# Nanobody substitutions against a Xanthomonadaceae tail assembly chaperone

The target is a tail assembly chaperone from Xanthomonadaceae, or possibly one domain of it. The site is mostly helical and includes a short acidic loop.

Target sequence: MARIKLLKTRTVVRPCELTQFDEDGKAHQFKVRIRFVVISREQWEAMTNSDDDRLLYDVVVDRIEDEIEGDDGSVLTPEDAKAAIRGDLSLTAQVVDHFMELNFGAAAKNARRSRAR

Starting nanobody: EVQLVESGGGLVQPGGSLRLSCAASGSTFIYADLAWYRQAPGKGRELVAGIDFLGDTKYADSVKGRFTISRDNAKNTLYLQMNSLRPEDTAVYYCAFGDLRILKIRSYDYWGQGTLVTVSS

Folding the sequences together gives this model.
């Protein structure tokens, strides 16, 4: 029998504005609600002090909560939407930026302002 | 594409000091984990010091108390202050950069060309 769970995984839905450039270099912005896994300080330290070789996107993105159209006009399932974004490095970086702001906002700003010596 | 350029290496006597710098272009340090590695001739590459995007540091036991890693995110520059240098610190020192937004949690995908540090009488 498994041990009693000590903590429930917490997720938070965040509306994210993403930018994608077409072949002509024109920017297209869209909003999508993304469910992120909240990472505690202890969880972060454990992951970053281990041999964890997963992409951060794969760890912190739980689900794309809105329907997204694919290239052929079809509506992607949540899993296909998550995979489509993962395949685009610019979109993946933007999604992780939203996670970092959500999860580490004040700490990330403090590190930027801090003159760490 | 991220490019990293190390500088500050050279010849120094035992007990001396050097300060290494690593300037980055093509990305920002804000969401980056950074590190210094070194490789002596005929040996494997080893971690010297690391600093994560939150500013938390770690050091190899062999350099604790003598070396200090720091970062200046506004200048996109990583530093390694090396004091009380010993002949066994002789190595090529490499800057490593891991972009947390697109990279594995515990990986560095971008590396500099290295700067040679020689500690000899």
């Amino acid at each position: 029998m498994a041990r009693i769970k000590l903590l429930k995984t917490r997720t938070v839905v965040r509306p994210c504005e993403l930018t994608q450039f077409d072949e002509d270099g024109k920017a297209h912005q869209f909003k999508v609600r993304i469910r992120f896994v909240v990472i505690s300080r202890e969880q972060w330290e454990a992951m970053t002090n281990s041999d964890d070789d997963r992409l951060l996107y794969d760890v912190v993105v739980d689900r794309i909560e809105d329907e997204i159209e694919g290239d052929d006009g079809s509506v992607l399932t949540p899993e296909d939407a998550k995979a489509a974004i993962r395949g685009d490095l610019s979109l993946t970086a933007q999604v992780v930026d939203h996670f970092m702001e959500l999860n580490f906002g004040a700490a990330a700003k403090n590190a930027r302002r801090s003159r760490a010596r | 594409e991220v490019q990293l350029v190390e500088s500050g290496g050279g010849l120094v006597q035992p007990g001396g000091s050097l300060r290494l710098s690593c300037a980055a272009s093509g990305s920002t340090f804000i969401y980056a984990d950074l590190a210094w590695y070194r490789q002596a001739p005929g040996k494997g590459r080893e971690l010297v010091a690391g600093i994560d995007f939150l500013g938390d540091t770690k050091y190899a036991d062999s350099v604790k108390g003598r070396f200090t890693i720091s970062r200046d995110n506004a200048k996109n520059t990583l530093y390694l202050q090396m004091n009380s240098l010993r002949p066994e610190d002789t190595a090529v020192y490499y800057c490593a950069f891991g972009d947390l937004r697109i990279l594995k949690i515990r990986s560095y995908d971008y590396w500099g060309q290295g700067t040679l540090v020689t500690v000899s009488s």

All structures and outcomes here come from computational prediction and assessment of the interface, not from measurement. Residues are numbered sequentially along each chain, not by an antibody scheme. Each trial modifies the incumbent, the best design so far, and is compared with it. The first incumbent is the starting nanobody, which cannot be placed reliably on the target.

## 1. Y31S and F53D

Y31S in CDR1 and F53D in CDR2 together rank worse than the incumbent. Two aromatic side chains become small and polar, but neither design has a dependable pose, so contacts cannot explain the result.

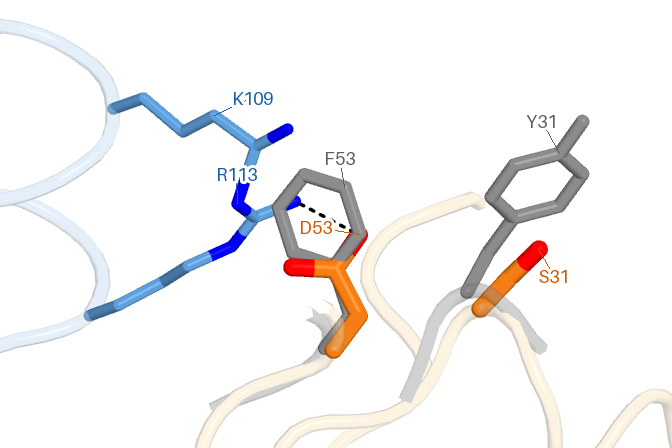
Y31S and F53D near target Lys109 and Arg113, with the old binder laid onto the new pose, old side chains gray, new ones orange and target residues blue. Throughout, dashed lines are the polar contacts of just the one model drawn; some don't hold up in repeat predictions, and the text doesn't count them.

## 2. L54Y and D56G

The CDR2 pair L54Y and D56G scores below the incumbent. It adds a ring and removes a negative charge, and the binder's placement remains uncertain.

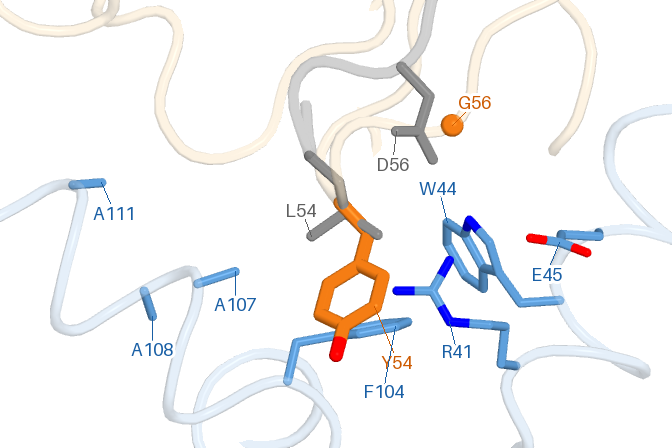
L54Y and D56G with target Arg41, Trp44, Glu45 and Phe104.

## 3. F53K and L54F

Combining F53K and L54F in CDR2 is computed to be unfavorable. A charge replaces one ring and another ring appears next door, without yielding an interpretable interface.

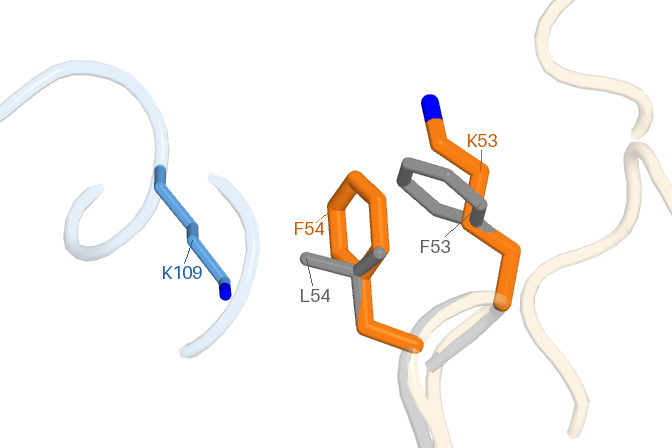
F53K and L54F near target Lys109, with the old binder laid onto the new pose.

## 4. L100V

L100V in CDR3 is predicted to weaken binding. Valine is hydrophobic like leucine but has less reach; without a reliable pose, it is unclear whether that is the cause.

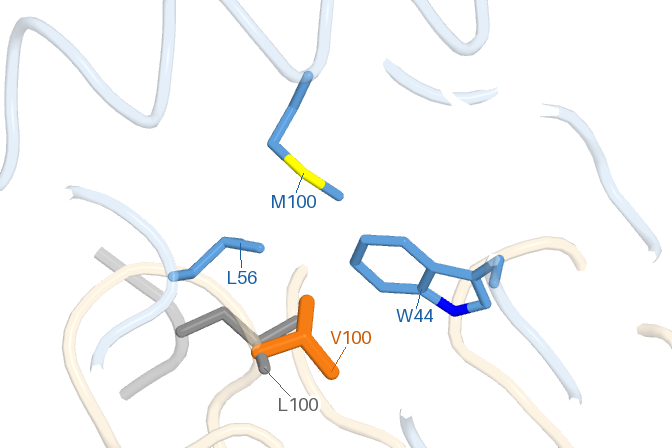
L100V with target Trp44, Leu56 and Met100.

## 5. L54K and K104P

With L54K in CDR2 and K104P in CDR3, the design ranks worse. One loop gains a lysine while the other trades one for a rigid proline. The pose stays unresolved, and the two effects cannot be separated.

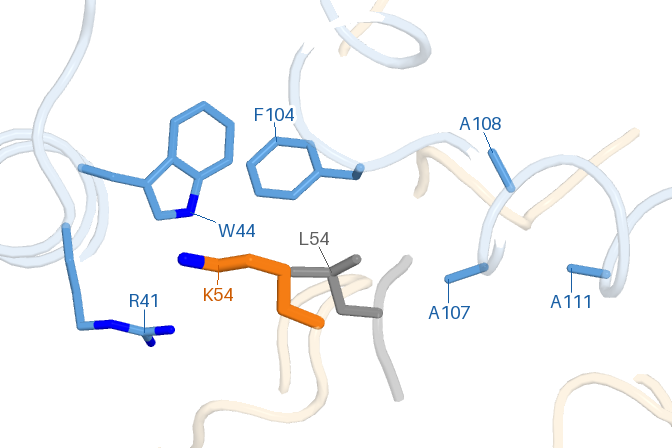
L54K with target Arg41, Trp44 and Phe104.

## 6. Y31M and F53Y

Y31M in CDR1 and F53Y in CDR2 give a design expected to be a weaker binder. One ring becomes a flexible chain and the other gains a hydroxyl, with no trustworthy contacts to interpret.

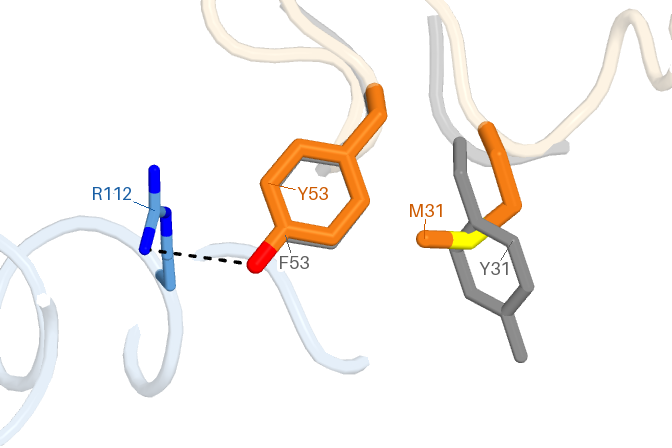
Y31M and F53Y near target Arg112, with the old binder laid onto the new pose.

## 7. D56N, L100H and R101G

D56N in CDR2, with L100H and R101G in CDR3, scores below the incumbent. Two charges go and a hydrophobic position becomes more polar. Placement is again uncertain, and the starting sequence stays.

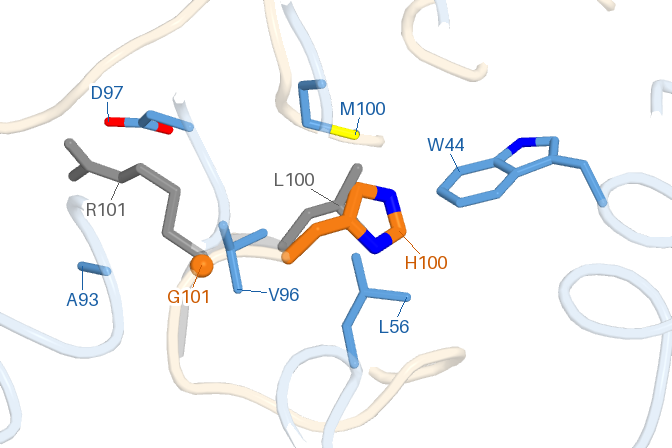
L100H and R101G with target Trp44, Leu56, Asp97 and Met100.

## 8. I30L and K104P

I30L in CDR1 and K104P in CDR3 rank better, and both are carried forward. The binder now has a credible pose: its Leu30 lies against target Lys109, and its Pro104 against target Asp53 and Leu55. Proline restricts the backbone and may shape CDR3 to fit the acidic loop. However, it also appeared in trial 5 without an improvement, and this pair does not isolate its effect.

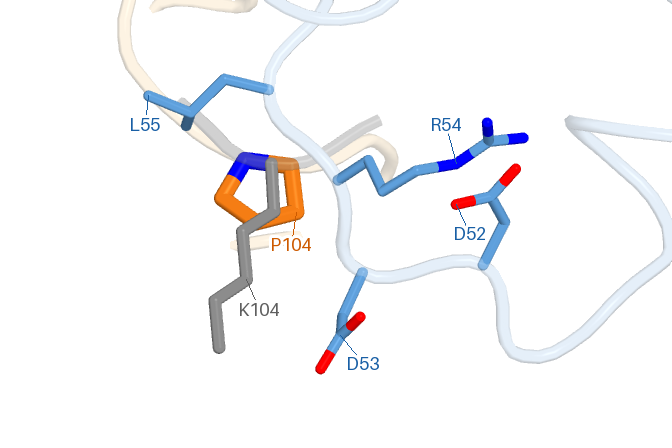
K104P with target Asp52, Asp53, Arg54 and Leu55.

## 9. F29Q

F29Q in CDR1 is computed to be favorable and joins the incumbent. Neither side chain keeps steady contact with the target, so the benefit is probably indirect. Nearby, binder Leu30 gains packing on target Ala111, and binder Tyr31 on target Ala108. In CDR3, Arg106 gains a hydrogen bond to the backbone of target Thr48.

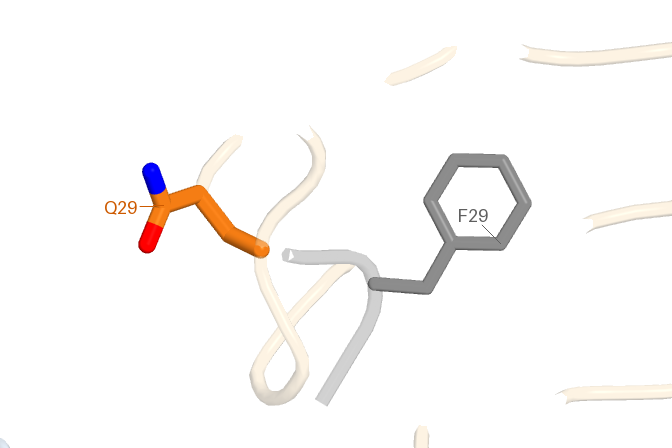
F29Q, with no target residue close enough to be drawn.

## 10. L30P, G98R and L100Y

L30P in CDR1, with G98R and L100Y in CDR3, scores far above the incumbent and replaces it. Binder Leu100 packed against target Trp44, Leu56 and Met100; Tyr100 keeps the first two and exchanges Met100 for Thr48. A broad ring with a polar tip plausibly suits this mixed surface. Binder Pro30 only grazes target Arg112, where leucine packed on it and Ala111. Binder Arg98 brushes target Thr48, whereas glycine had no steady contact.

Elsewhere, binder Tyr31 shifts from target Asp97 to Glu101 and Phe104, and binder Lys58 gains a hydrogen bond to target Asn49. Binder Arg101 leaves target Val96, and binder Arg106 loses its bond to target Thr48. The gain cannot be assigned to any one substitution.

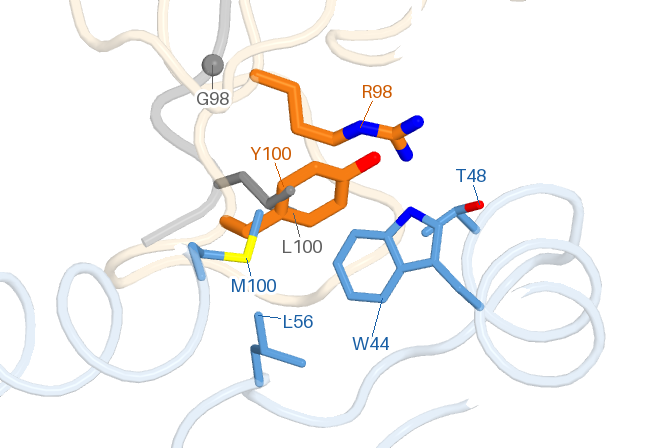
L100Y and G98R with target Trp44, Thr48, Leu56 and Met100.

## 11. F53K and R101Y

F53K in CDR2 and R101Y in CDR3 rank far worse, and the pose becomes unreliable. Binder Phe53 sat against target Trp44, Met100, Phe104 and Ala108, a hydrophobic patch likely to suit lysine poorly. Binder Arg101 packed on target Ala93 and formed a salt bridge with Asp97, which tyrosine cannot do. Either loss could matter.

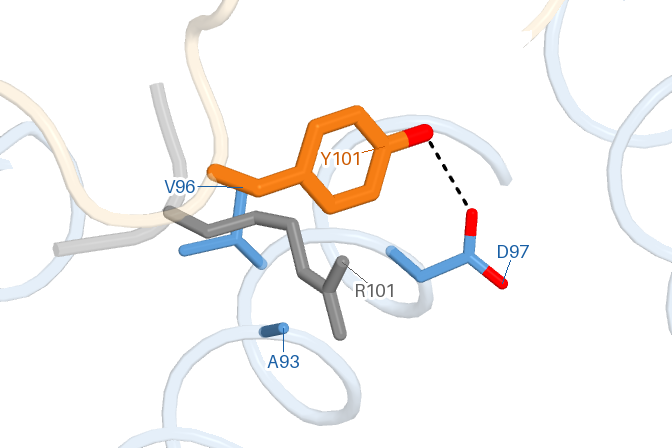
R101Y with target Ala93, Val96 and Asp97.

## 12. Y100L, P104K and R106G

The CDR3 set Y100L, P104K and R106G is predicted to weaken binding greatly. Binder Leu100 keeps target Trp44 but loses Thr48 and Leu56, and binder Lys104 keeps target Asp53 but loses Leu55. Binder Gly106 preserves the backbone hydrogen bond to target Asp52 but gives up arginine's packing along the loop and its salt bridges to Asp51 and Asp53.

Binder Tyr31 also retreats from target Glu101 and Phe104 to Asp97. Target Arg115 gains a hydrogen bond to the backbone of binder Gln29 but approaches the like-charged binder Arg71. The damage appears widely spread.

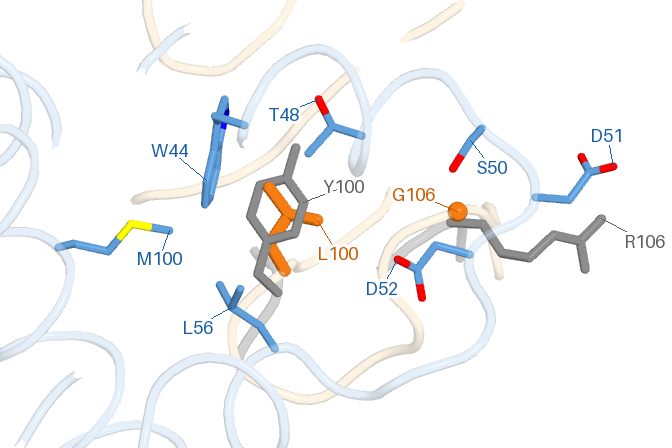
Y100L and R106G with target Trp44, Thr48, Asp51, Asp52 and Leu56.

## 13. P104K

P104K alone in CDR3 scores far below the incumbent. The lysine forms a salt bridge with target Asp53 but loses proline's packing on Leu55. Binder Ile105 loses its backbone hydrogen bond to target Asp52, binder Ile102 leaves target Leu89, and binder Leu54 leaves target Phe104. These wider losses suggest that proline holds a loop shape worth more than the added charge pair.

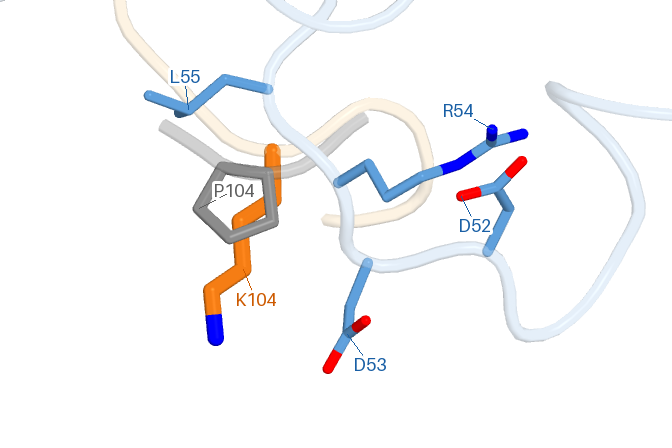
P104K with target Asp52, Asp53, Arg54 and Leu55.

## 14. R98F

R98F in CDR3 is computed to be strongly unfavorable and leaves no dependable pose. Binder Arg98 only brushed target Thr48, so direct contacts do not explain the size of the effect. Since earlier designs docked with glycine here, a rigid ring may simply fit badly at the base of the loop.

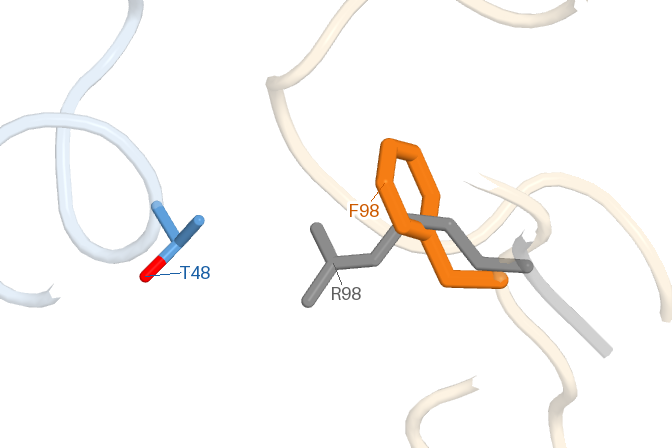
R98F beside target Thr48.

## 15. D33N, Y100L and R106G

With D33N in CDR1 and Y100L and R106G in CDR3, the design is expected to be a much weaker binder, and its placement is uncertain. Binder Asp33 had no steady target contact. The other substitutions again remove the ring against target Trp44 and the charge facing the acidic loop, this time with binder Pro104 intact. That supports a role for at least one of them, though D33N could act indirectly.

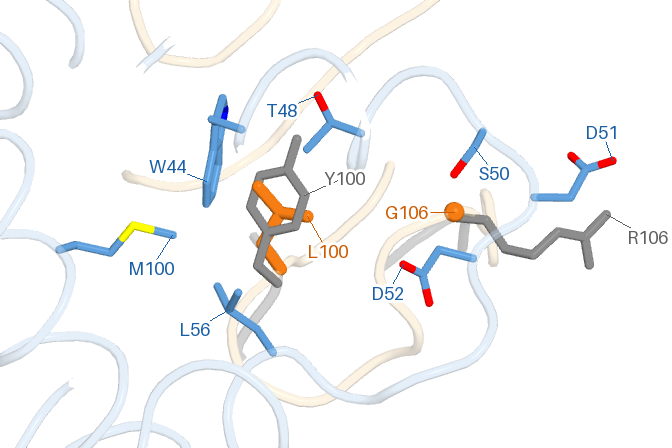
Y100L and R106G with target Trp44, Thr48, Asp51, Asp52 and Leu56.

## 16. L54V and L103N

L54V in CDR2 and L103N in CDR3 rank worse. The shorter valine still meets target Ala107 but no longer reaches Phe104. Binder Asn103 skims target Leu55 just as leucine did, yet binder Ile105 loses its backbone hydrogen bond to target Asp52. Lost packing, a loop shift or both could be responsible.

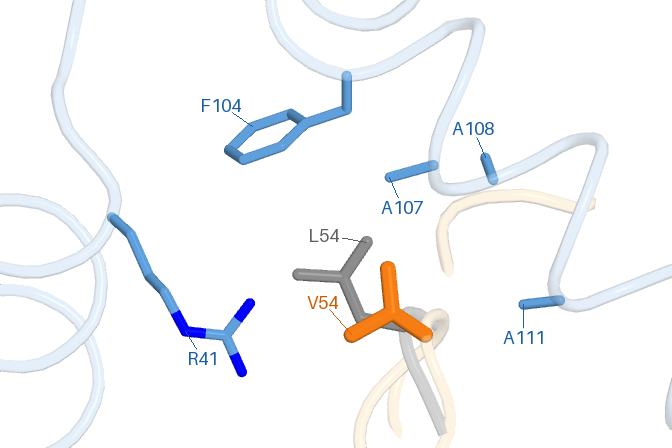
L54V with target Phe104, Ala107 and Ala108.

## 17. Y31R, I105T and R106M

Y31R in CDR1, with I105T and R106M in CDR3, scores far below the incumbent and loses the reliable pose. Binder Tyr31 packed on target Met100, Glu101, Phe104 and Ala108 and hydrogen-bonded to Glu101. Binder Ile105 nestled among target Met47, Thr48, Asp52, Arg54 and Leu56, with backbone hydrogen bonds to Asp52 and Arg54. Arginine lacks the ring, threonine offers less hydrophobic surface, and methionine cannot replace Arg106's salt bridges. Their separate costs are unknown.

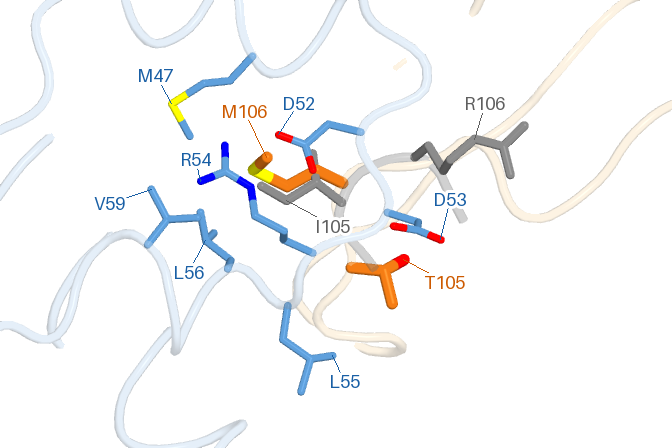
I105T and R106M with target Met47, Asp52, Asp53, Arg54 and Leu56.

## What this target wants from a binder

The best design comes from trial 10 and carries F29Q, I30P, G98R, L100Y and K104P. It ranks far better than the start and has a confidently predicted interface.

Final nanobody: EVQLVESGGGLVQPGGSLRLSCAASGSTQPYADLAWYRQAPGKGRELVAGIDFLGDTKYADSVKGRFTISRDNAKNTLYLQMNSLRPEDTAVYYCAFRDYRILPIRSYDYWGQGTLVTVSS

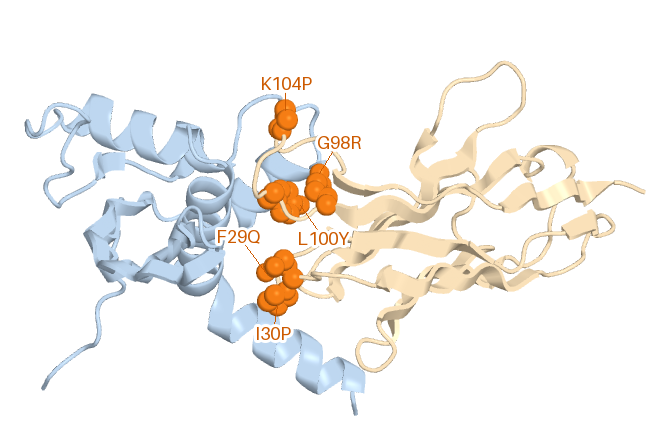
The final complex, with the target pale blue, the binder pale orange and side chains that differ from the start as orange spheres.

On the target's helices, the predictions favor aromatic and hydrophobic side chains: binder Tyr31, Phe53 and Leu54 around target Phe104, binder Tyr100 against target Trp44 and Leu56, and binder Ile102 against target Leu89 and Ala93. Polar pairings accompany these, with binder Arg101, Lys58 and Asp56 meeting target Asp97, Asn49 and Arg41, respectively, although Asp56 also lies near the like-charged target Glu45.

At the acidic loop, they favor a rigid proline at binder position 104, a branched hydrophobic residue at 105 with its backbone paired to the target's, and a positive side chain at 106 for target Asp51 and Asp53.

Single substitutions support keeping binder Pro104 over lysine, Arg98 over phenylalanine and Gln29 over phenylalanine; most other preferences rest on contacts and combined substitutions. The predictions argue against shrinking or charging the hydrophobic contacts, removing the CDR3 arginines, or trading loop shape for an extra salt bridge.